The target is a peptidyl-prolyl cis-trans isomerase from Pseudomonadota: MTSTLPRVQPGSFLTLHYRLGGPAGDIINTFDGKPATLSLGTGELSPAVEACLMDMEEGARATFELPAGAAFGERNPDMQQWLARKVLTQMGDPLETYNVGDVVQFPTPDGQGQFAGVVLQLRGEGAERAVLFDFNHPLAGQPVTFEVQLIGVL

The starting binder is a nanobody: EVQLVESGGGLVKPGGSLRLSCAASGFTSSLGPMFWFRQAPGKEREFVSAIILVDVTNYADSVKGRFTISRDNAKNSLYLQMNSLRAEDTAVYYCVTRDSSGILRPNYWGQGTLVTVSS

Folding the sequences together gives this model.
């Protein structure tokens, strides 16, 4: 059998639909909207996710089940950090509205981007209030389902 | 291609100082929070310090007042100034980060740099 369709290789630029999720559900899913684009070999993707895509034929559909820790590493409990109310007030977010499970966006230390932290715990009252944020990747330490519909390979 | 590389470890006497560096390369977006961790032989890895936001830093109680974390955004480098070193500070020190675009990317860890505090 000879295939003439492009296959994913190191450095490929892809157009695809995908979903990425864990036991609690998907953290991203493009299938109900516009396809995404991805570039391989740039460090943009976890190596385990890139490996799933390698040698897929243009037009293929596949679902990959990755064991806990394979895609996004182990969860590190010490990437949970308490932030004091005083600090959070300086960033413009009201402390009194935080609830466990909330996703909060923070400016990066260089001020050029944003990143998320998830509220895990609240402690104290008034001026002594502090919030425990989880700064791990949302799927760190979890099994991952990665489903792909490959549209184009360049 | 993306890398974190720690340096500056070595042998130092109690009461001495070292400055650790972590150089980040290959990242296409801003880095998120940056951390120093350490692991002594036979012990679990433990938190040392973090720079979470611009000018927002946290320290483990055991190092507070002795260690200072800082960042040079122009060089994409993280630093740990360690003063008044004690035998208990002996460990391999790791830097860790997550970039800001990284829904598809893991936490990044350096290879570690050994600090030995000994007479």
């Amino acid at each position: 059998m000879t295939s003439t369709l492009p296959r994913v290789q190191p450095g490929s630029f892809l157009t695809l639909h995908y979903r990425l999720g864990g036991p609690a559900g998907d953290i991203i899913n493009t299938f109900d909207g516009k396809p995404a684009t991805l570039s391989l070999g740039t460090g943009e993707l976890s190596p385990a996710v890139e490996a799933c895509l390698m040698d897929m034929e243009e037009g293929a559909r596949a679902t990959f089940e990755l064991p806990a820790g394979a895609a996004f590493g182990e969860r590190n409990p010490d990437m949970q950090q308490w932030l004091a109310r005083k600090v959070l007030t300086q960033m413009g977010d009201p402390l009194e509205t935080y609830n466990v499970g909330d996703v909060v966006q923070f400016p990066t230390p260089d001020g050029q981007g944003q990143f998320a932290g998830v509220v895990l715990q609240l402690r104290g009252e008034g001026a002594e209030r502090a919030v425990l944020f989880d700064f791990n990747h949302p799927l760190a330490g979890q099994p991952v389902t990665f489903e792909v519909q490959l549209i184009g390979v360049l | 291609e993306v890398q974190l590389v720690e340096s500056g470890g070595g042998l130092v006497k109690p009461g001495g100082s070292l400055r650790l560096s972590c150089a980040a390369s290959g990242f296409t977006s801003s880095l998120g929070p940056m951390f120093w961790f350490r692991q002594a032989p036979g012990k679990e890895r433990e938190f040392v310090s973090a720079i979470i936001l611009v000018d927002v830093t946290n320290y483990a109680d055991s190092v507070k007042g002795r260690f200072t974390i800082s960042r040079d955004n122009a060089k994409n480098s993280l630093y740990l100034q360690m003063n008044s070193l004690r035998a208990e500070d002996t460990a391999v020190y790791y830097c860790v980060t997550r970039d800001s675009s990284g829904i598809l990317r893991p936490n990044y860890w350096g290879q570690g740099t050994l600090v030995t505090v000994s007479s």

The site spans several target loops and strands. The binder's CDR1 and CDR2 meet a largely hydrophobic surface that includes target Leu83, Met91, Phe106, Phe115 and Phe135. CDR3 runs along the target loop from Gly43 to Ser46 and reaches His137, while the framework rests against target Asn76 and Asp78. Residues are numbered sequentially along each chain, without an antibody numbering scheme. The structures and binding effects described here may be plausible, but all are computed and none is measured.

The mutant I52Y ranks lower than the start, which remains the running best. In CDR2, Ile52 fits among target Gln81, Leu83 and Phe135. With tyrosine there, the binder cannot be placed reliably, so there are no new contacts to compare. The ring is probably too large for the space.

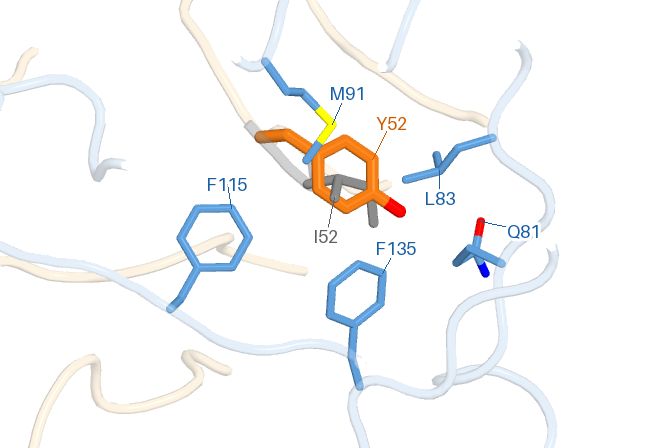
I52Y near target Gln81, Leu83 and Phe135, with the old side chain in gray, the new in orange and target residues in blue. Each close-up shows one of several predicted models, with close polar atoms joined by dashes; only those that persist from model to model count as bonds in the text.

L31I, in CDR1, leaves computed binding about the same and is not kept. Leucine only grazes target Thr108 and Pro109, and isoleucine is similarly peripheral, also brushing Asp110. Binder Ser30 gains a hydrogen bond to the backbone of target Gly113, without evident benefit.

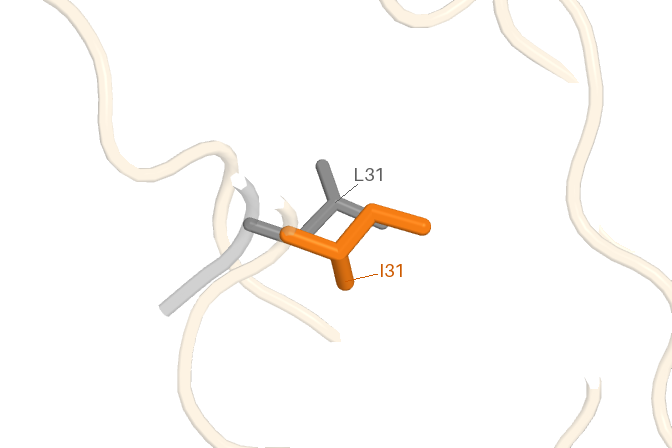
L31I, with no target residue close enough to be drawn.

With I103P, computed binding goes up, and this mutant becomes the running best. The CDR3 side chain trades contact with target Ile27 for Ile28 while keeping its backbone hydrogen bond to His137. Elsewhere, binder Val2 and Thr28 gain hydrogen bonds to target Thr42 and Glu44, respectively, although binder Leu104 loses contact with target Leu45. Proline restricts the backbone and may hold CDR3 in a shape that suits the site.

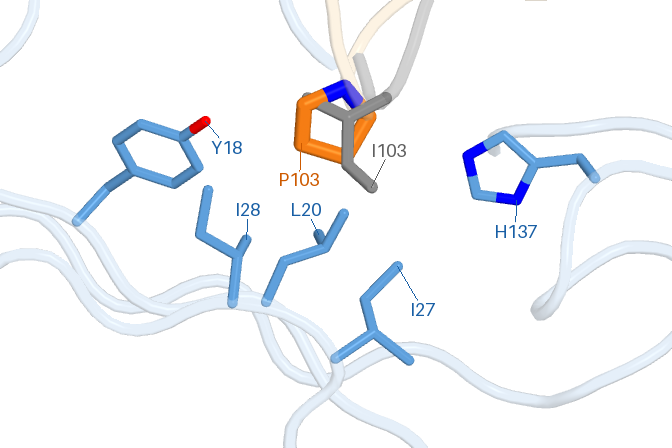
I103P beside target Ile27, Ile28 and His137.

Together, G32E and S100F make no appreciable difference to the ranking, and neither is carried forward. Binder Gly32 and Ser100 hardly reach the target, whereas Glu32 lies against target Pro109 and Phe115, and Phe100 against Phe115 and Ala116. Meanwhile, binder Val2 and Thr28 lose their contacts with target Glu44. The gains and losses may cancel.

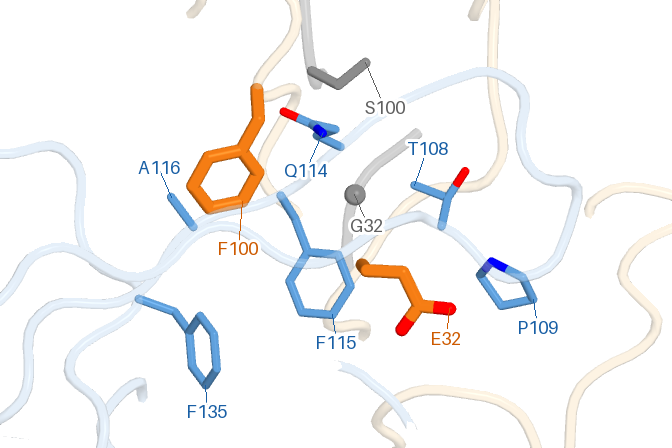
G32E and S100F with target Pro109, Phe115 and Ala116.

N107D ranks higher and joins the running best. Both asparagine and aspartate at this CDR3 position touch target Met79, so the edit adds a negative charge with little change in shape. Hydrogen bonds from binder Phe47 to target Asp78 and from binder Arg98 to target Asn136 disappear. The contacts do not explain the improvement.

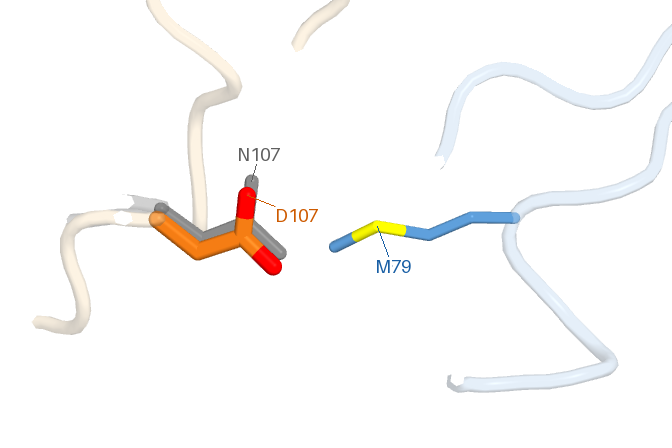
N107D next to target Met79.

The mutant carrying S100N and Y108K ranks about level with the running best, which stays unchanged. In CDR3, Asn100 makes fuller contact with target Phe115 than serine does. Binder Tyr108 lies against target Glu44 and hydrogen-bonds to its backbone, whereas Lys108 bonds to the backbone of Gly43. One backbone partner may serve about as well as the other.

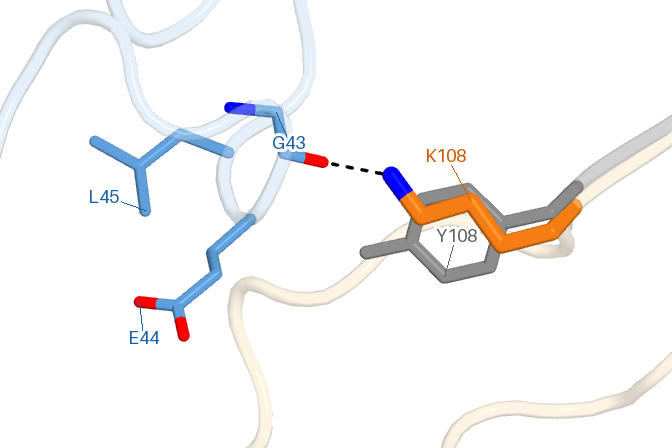
Y108K alongside target Gly43, Glu44 and Leu45.

Computed binding goes down sharply with V56L and R98Y, and both are discarded. In the running best, binder Val56 touches target Val87, while binder Arg98 hydrogen-bonds to the backbone of target Phe135 and rests against Asn136 and His137. The mutant docks differently, with Leu56 against target Met91, Phe106 and Phe115, and Tyr98 against Lys86 and Val87. Losing the arginine may remove an anchor, but the two edits cannot be judged separately here.

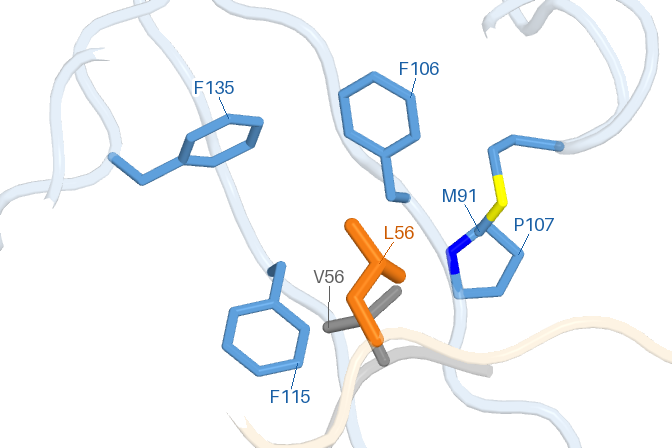
V56L near target Met91, Phe106 and Phe115, with the old binder laid onto the new pose.

P106G has little effect on computed binding and is not adopted. In CDR3, Pro106 sits against target Leu45 and Ser46, whereas glycine only skims Glu44 and Ser46. Binder Leu53 gains contact with target Pro107. The proline ring appears dispensable in this background.

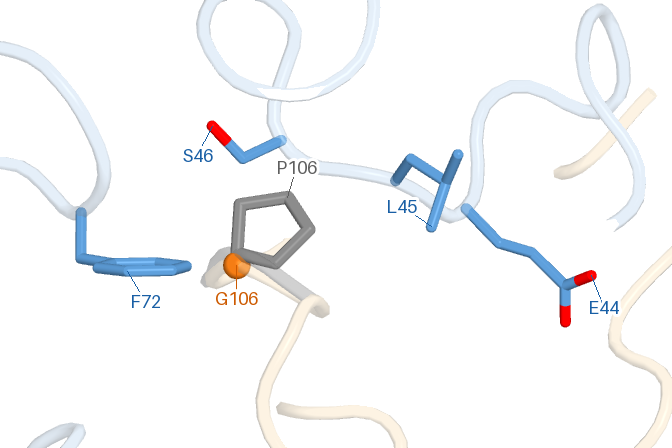
P106G with target Glu44, Leu45, Ser46 and Phe72.

Combining L53T with R105G gives a mutant that ranks higher and takes over as the running best. In CDR2, Leu53 contacts target Met91 and Phe115. Threonine keeps Met91, meets Phe106 and Pro107, and adds a hydrogen bond to the Pro107 backbone. In CDR3, the salt bridge from Arg105 to target Glu44 gives way to a hydrogen bond between their backbones. Threonine offers both a methyl and a hydroxyl to a partly polar surface, and glycine may let the loops approach closely, so either edit or both could account for the gain.

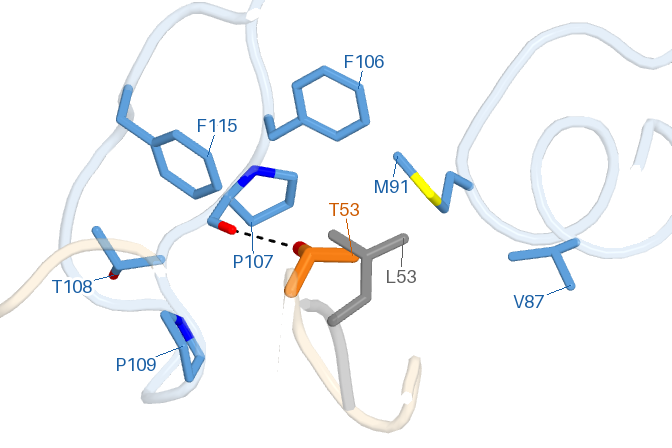
L53T among target Met91, Phe106, Pro107 and Phe115.

R98D ranks far lower, so the arginine stays. Binder Arg98 donates a hydrogen bond to the backbone of target Phe135, and the aspartate mutant yields no trustworthy model of the complex. Aspartate is shorter, oppositely charged and unable to donate that bond. Alongside the earlier mutant containing Tyr98, this suggests that the arginine helps position the binder.

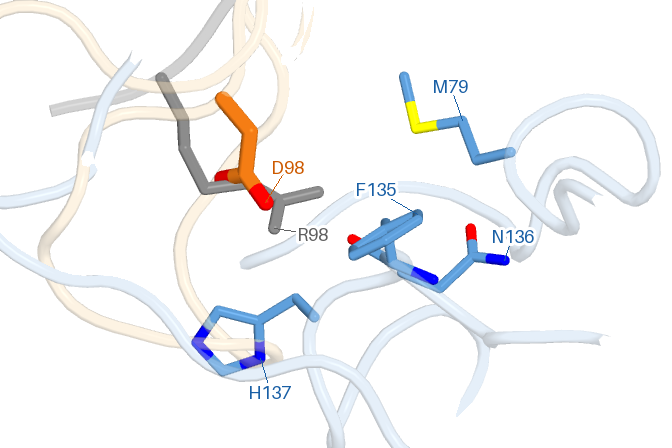
R98D near target Phe135, Asn136 and His137, with the mutant laid onto the earlier design's pose.

With N58Q, computed binding goes down steeply, and the edit is dropped. In CDR2, Asn58 hydrogen-bonds to target Gln81 and the backbone of Trp82. Glutamine makes neither bond and leans on Leu83 instead, while binder Phe35 and Ile52 also lose contact with target Gln81. The amide group is the same, but an extra methylene probably carries it past its partners.

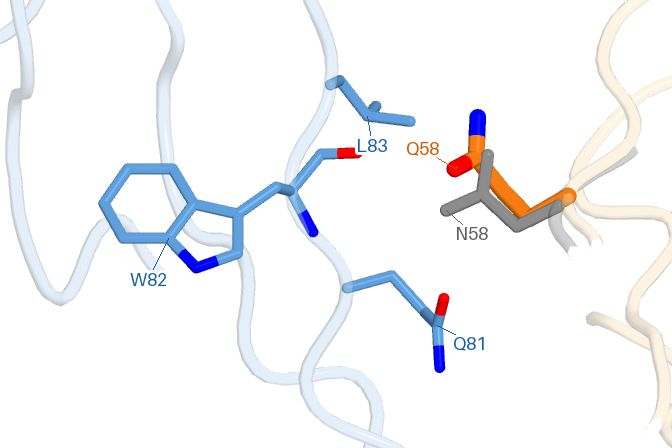
N58Q beside target Gln81, Trp82 and Leu83.

The pair I52V and P106I ranks lower and is set aside. Both positions keep their target partners: Gln81, Leu83 and Phe135 for residue 52, and Ser46 for residue 106. However, binder Val2, Phe27 and Thr28 lose contacts at target Thr42 and Gly43. Valine may fill its space less well, or isoleucine may shift CDR3, and this mutant cannot distinguish the two.

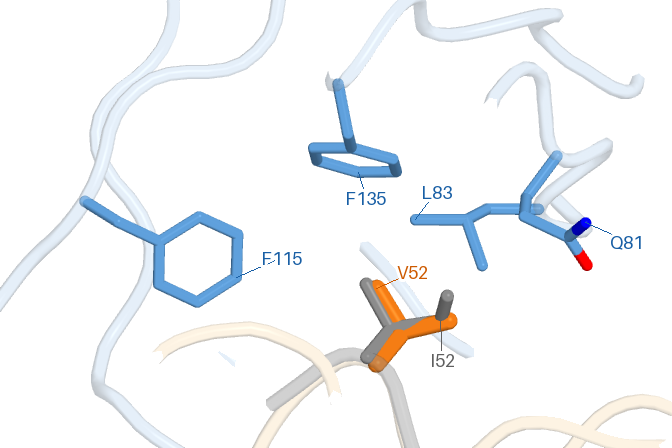
I52V among target Gln81, Leu83, Phe115 and Phe135.

When T53L and P103I restore two starting residues, computed binding goes down, so the running best keeps Thr53 and Pro103. Leu53 lacks the hydrogen bond to the backbone of target Pro107, and the same contacts at target Thr42 and Gly43 are lost again. Ile103 actually touches more of the target than proline does, adding Leu20, Ile27 and Pro138. A broader contact at one position does not guarantee a higher rank.

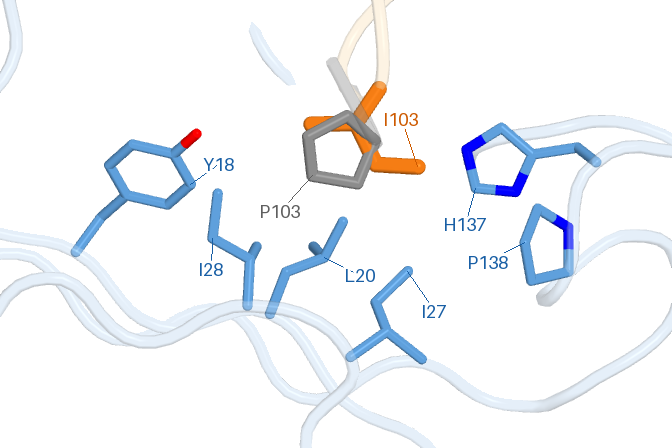
P103I with target Leu20, Ile27, Ile28, His137 and Pro138.

F35Y with G105A ranks higher, and both edits enter the running best. In CDR1, Tyr35 keeps phenylalanine's contact with target Met79 but not with Gln81. Ala105 loses glycine's backbone hydrogen bond to target Glu44 and makes only glancing contacts. Its binder neighbors Leu104 and Pro106, though, gain target Val49 and Leu45, respectively, and binder Arg98 gains target His137. CDR3 may be better seated overall, but neither edit can be credited alone.

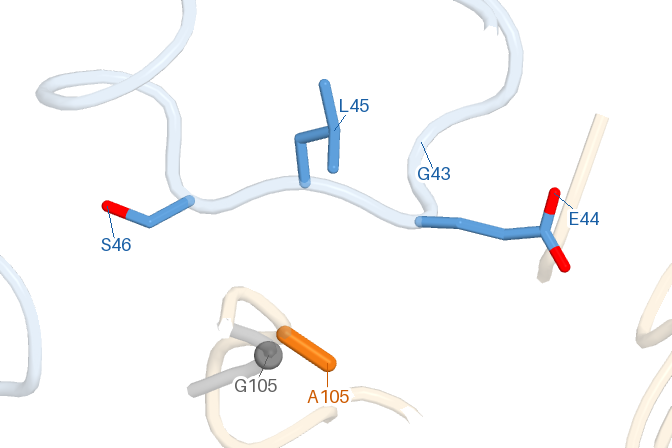
G105A along the target loop from Gly43 to Ser46.

Computed binding goes down with A105N, and alanine is retained. Where alanine scarcely meets the target, asparagine hydrogen-bonds to the backbone of Glu44, and binder Thr28 gains a bond to the same residue. These added bonds do not account for the drop. A preference for small residues at position 105 would fit all the variants tried there.

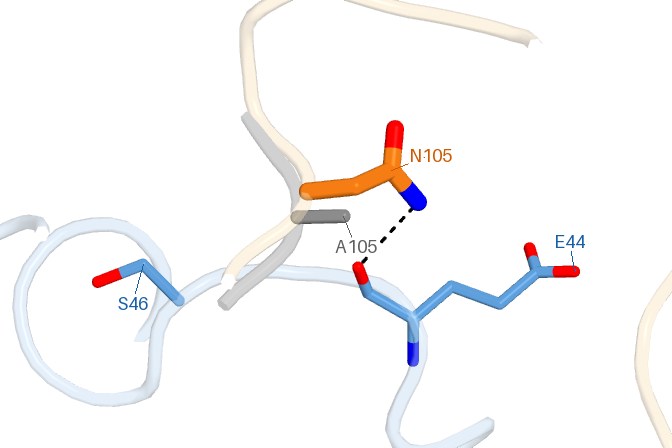
A105N near target Glu44 and Ser46.

L31W ranks lower, leaving the running best unchanged. Tryptophan, like leucine, makes only marginal contact with target Thr108 and Pro109, so the interface offers no clear explanation. Since isoleucine is tolerated here, the much bulkier ring may disturb CDR1 itself.

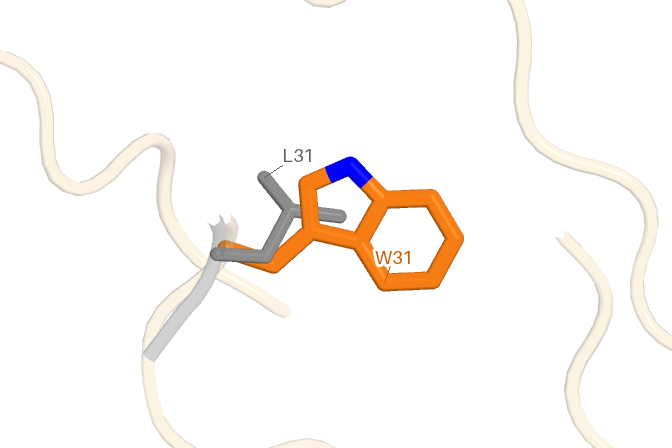
L31W, with no target residue near enough to appear.

The best design overall ranks far higher than the start and has a confidently predicted interface. It carries F35Y, L53T, I103P, R105A (by way of glycine) and N107D.

Its sequence is: EVQLVESGGGLVKPGGSLRLSCAASGFTSSLGPMYWFRQAPGKEREFVSAIITVDVTNYADSVKGRFTISRDNAKNSLYLQMNSLRAEDTAVYYCVTRDSSGPLAPDYWGQGTLVTVSS

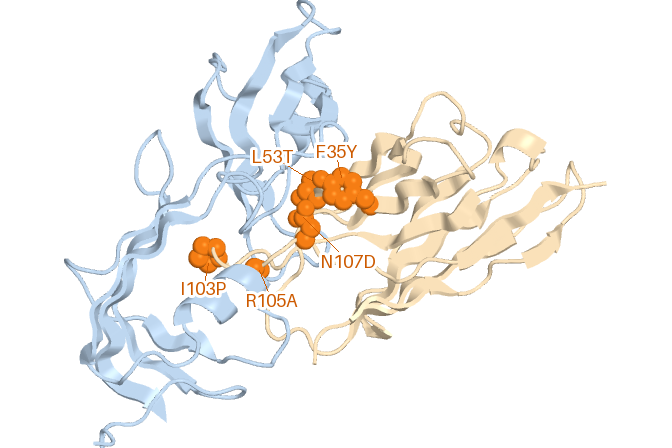
The whole final complex, with the target in pale blue, the binder in pale orange and side chains that differ from the start as orange spheres.

Against this target, the predictions favor well-placed hydrogen bonds to its backbone, surrounded by fitted hydrophobic contacts. The clearest cases are binder Arg98, which reaches target Phe135, and binder Asn58, which bonds to target Gln81 and Trp82. Binder Ile52 suits the space by target Leu83 and Phe135. Binder Leu104, never edited, sits among target Tyr18, Leu20, Leu38, Leu45 and Val49.

In CDR3, the predictions also favor proline at 103, aspartate at 107 and a small residue at 105. Binder Thr53 and Tyr35 are supported only in combination with other edits, while positions 100 and 108 appear more permissive. The changes to avoid, by these predictions, are replacing Arg98, lengthening Asn58 and placing a large aromatic ring at binder position 31 or 52.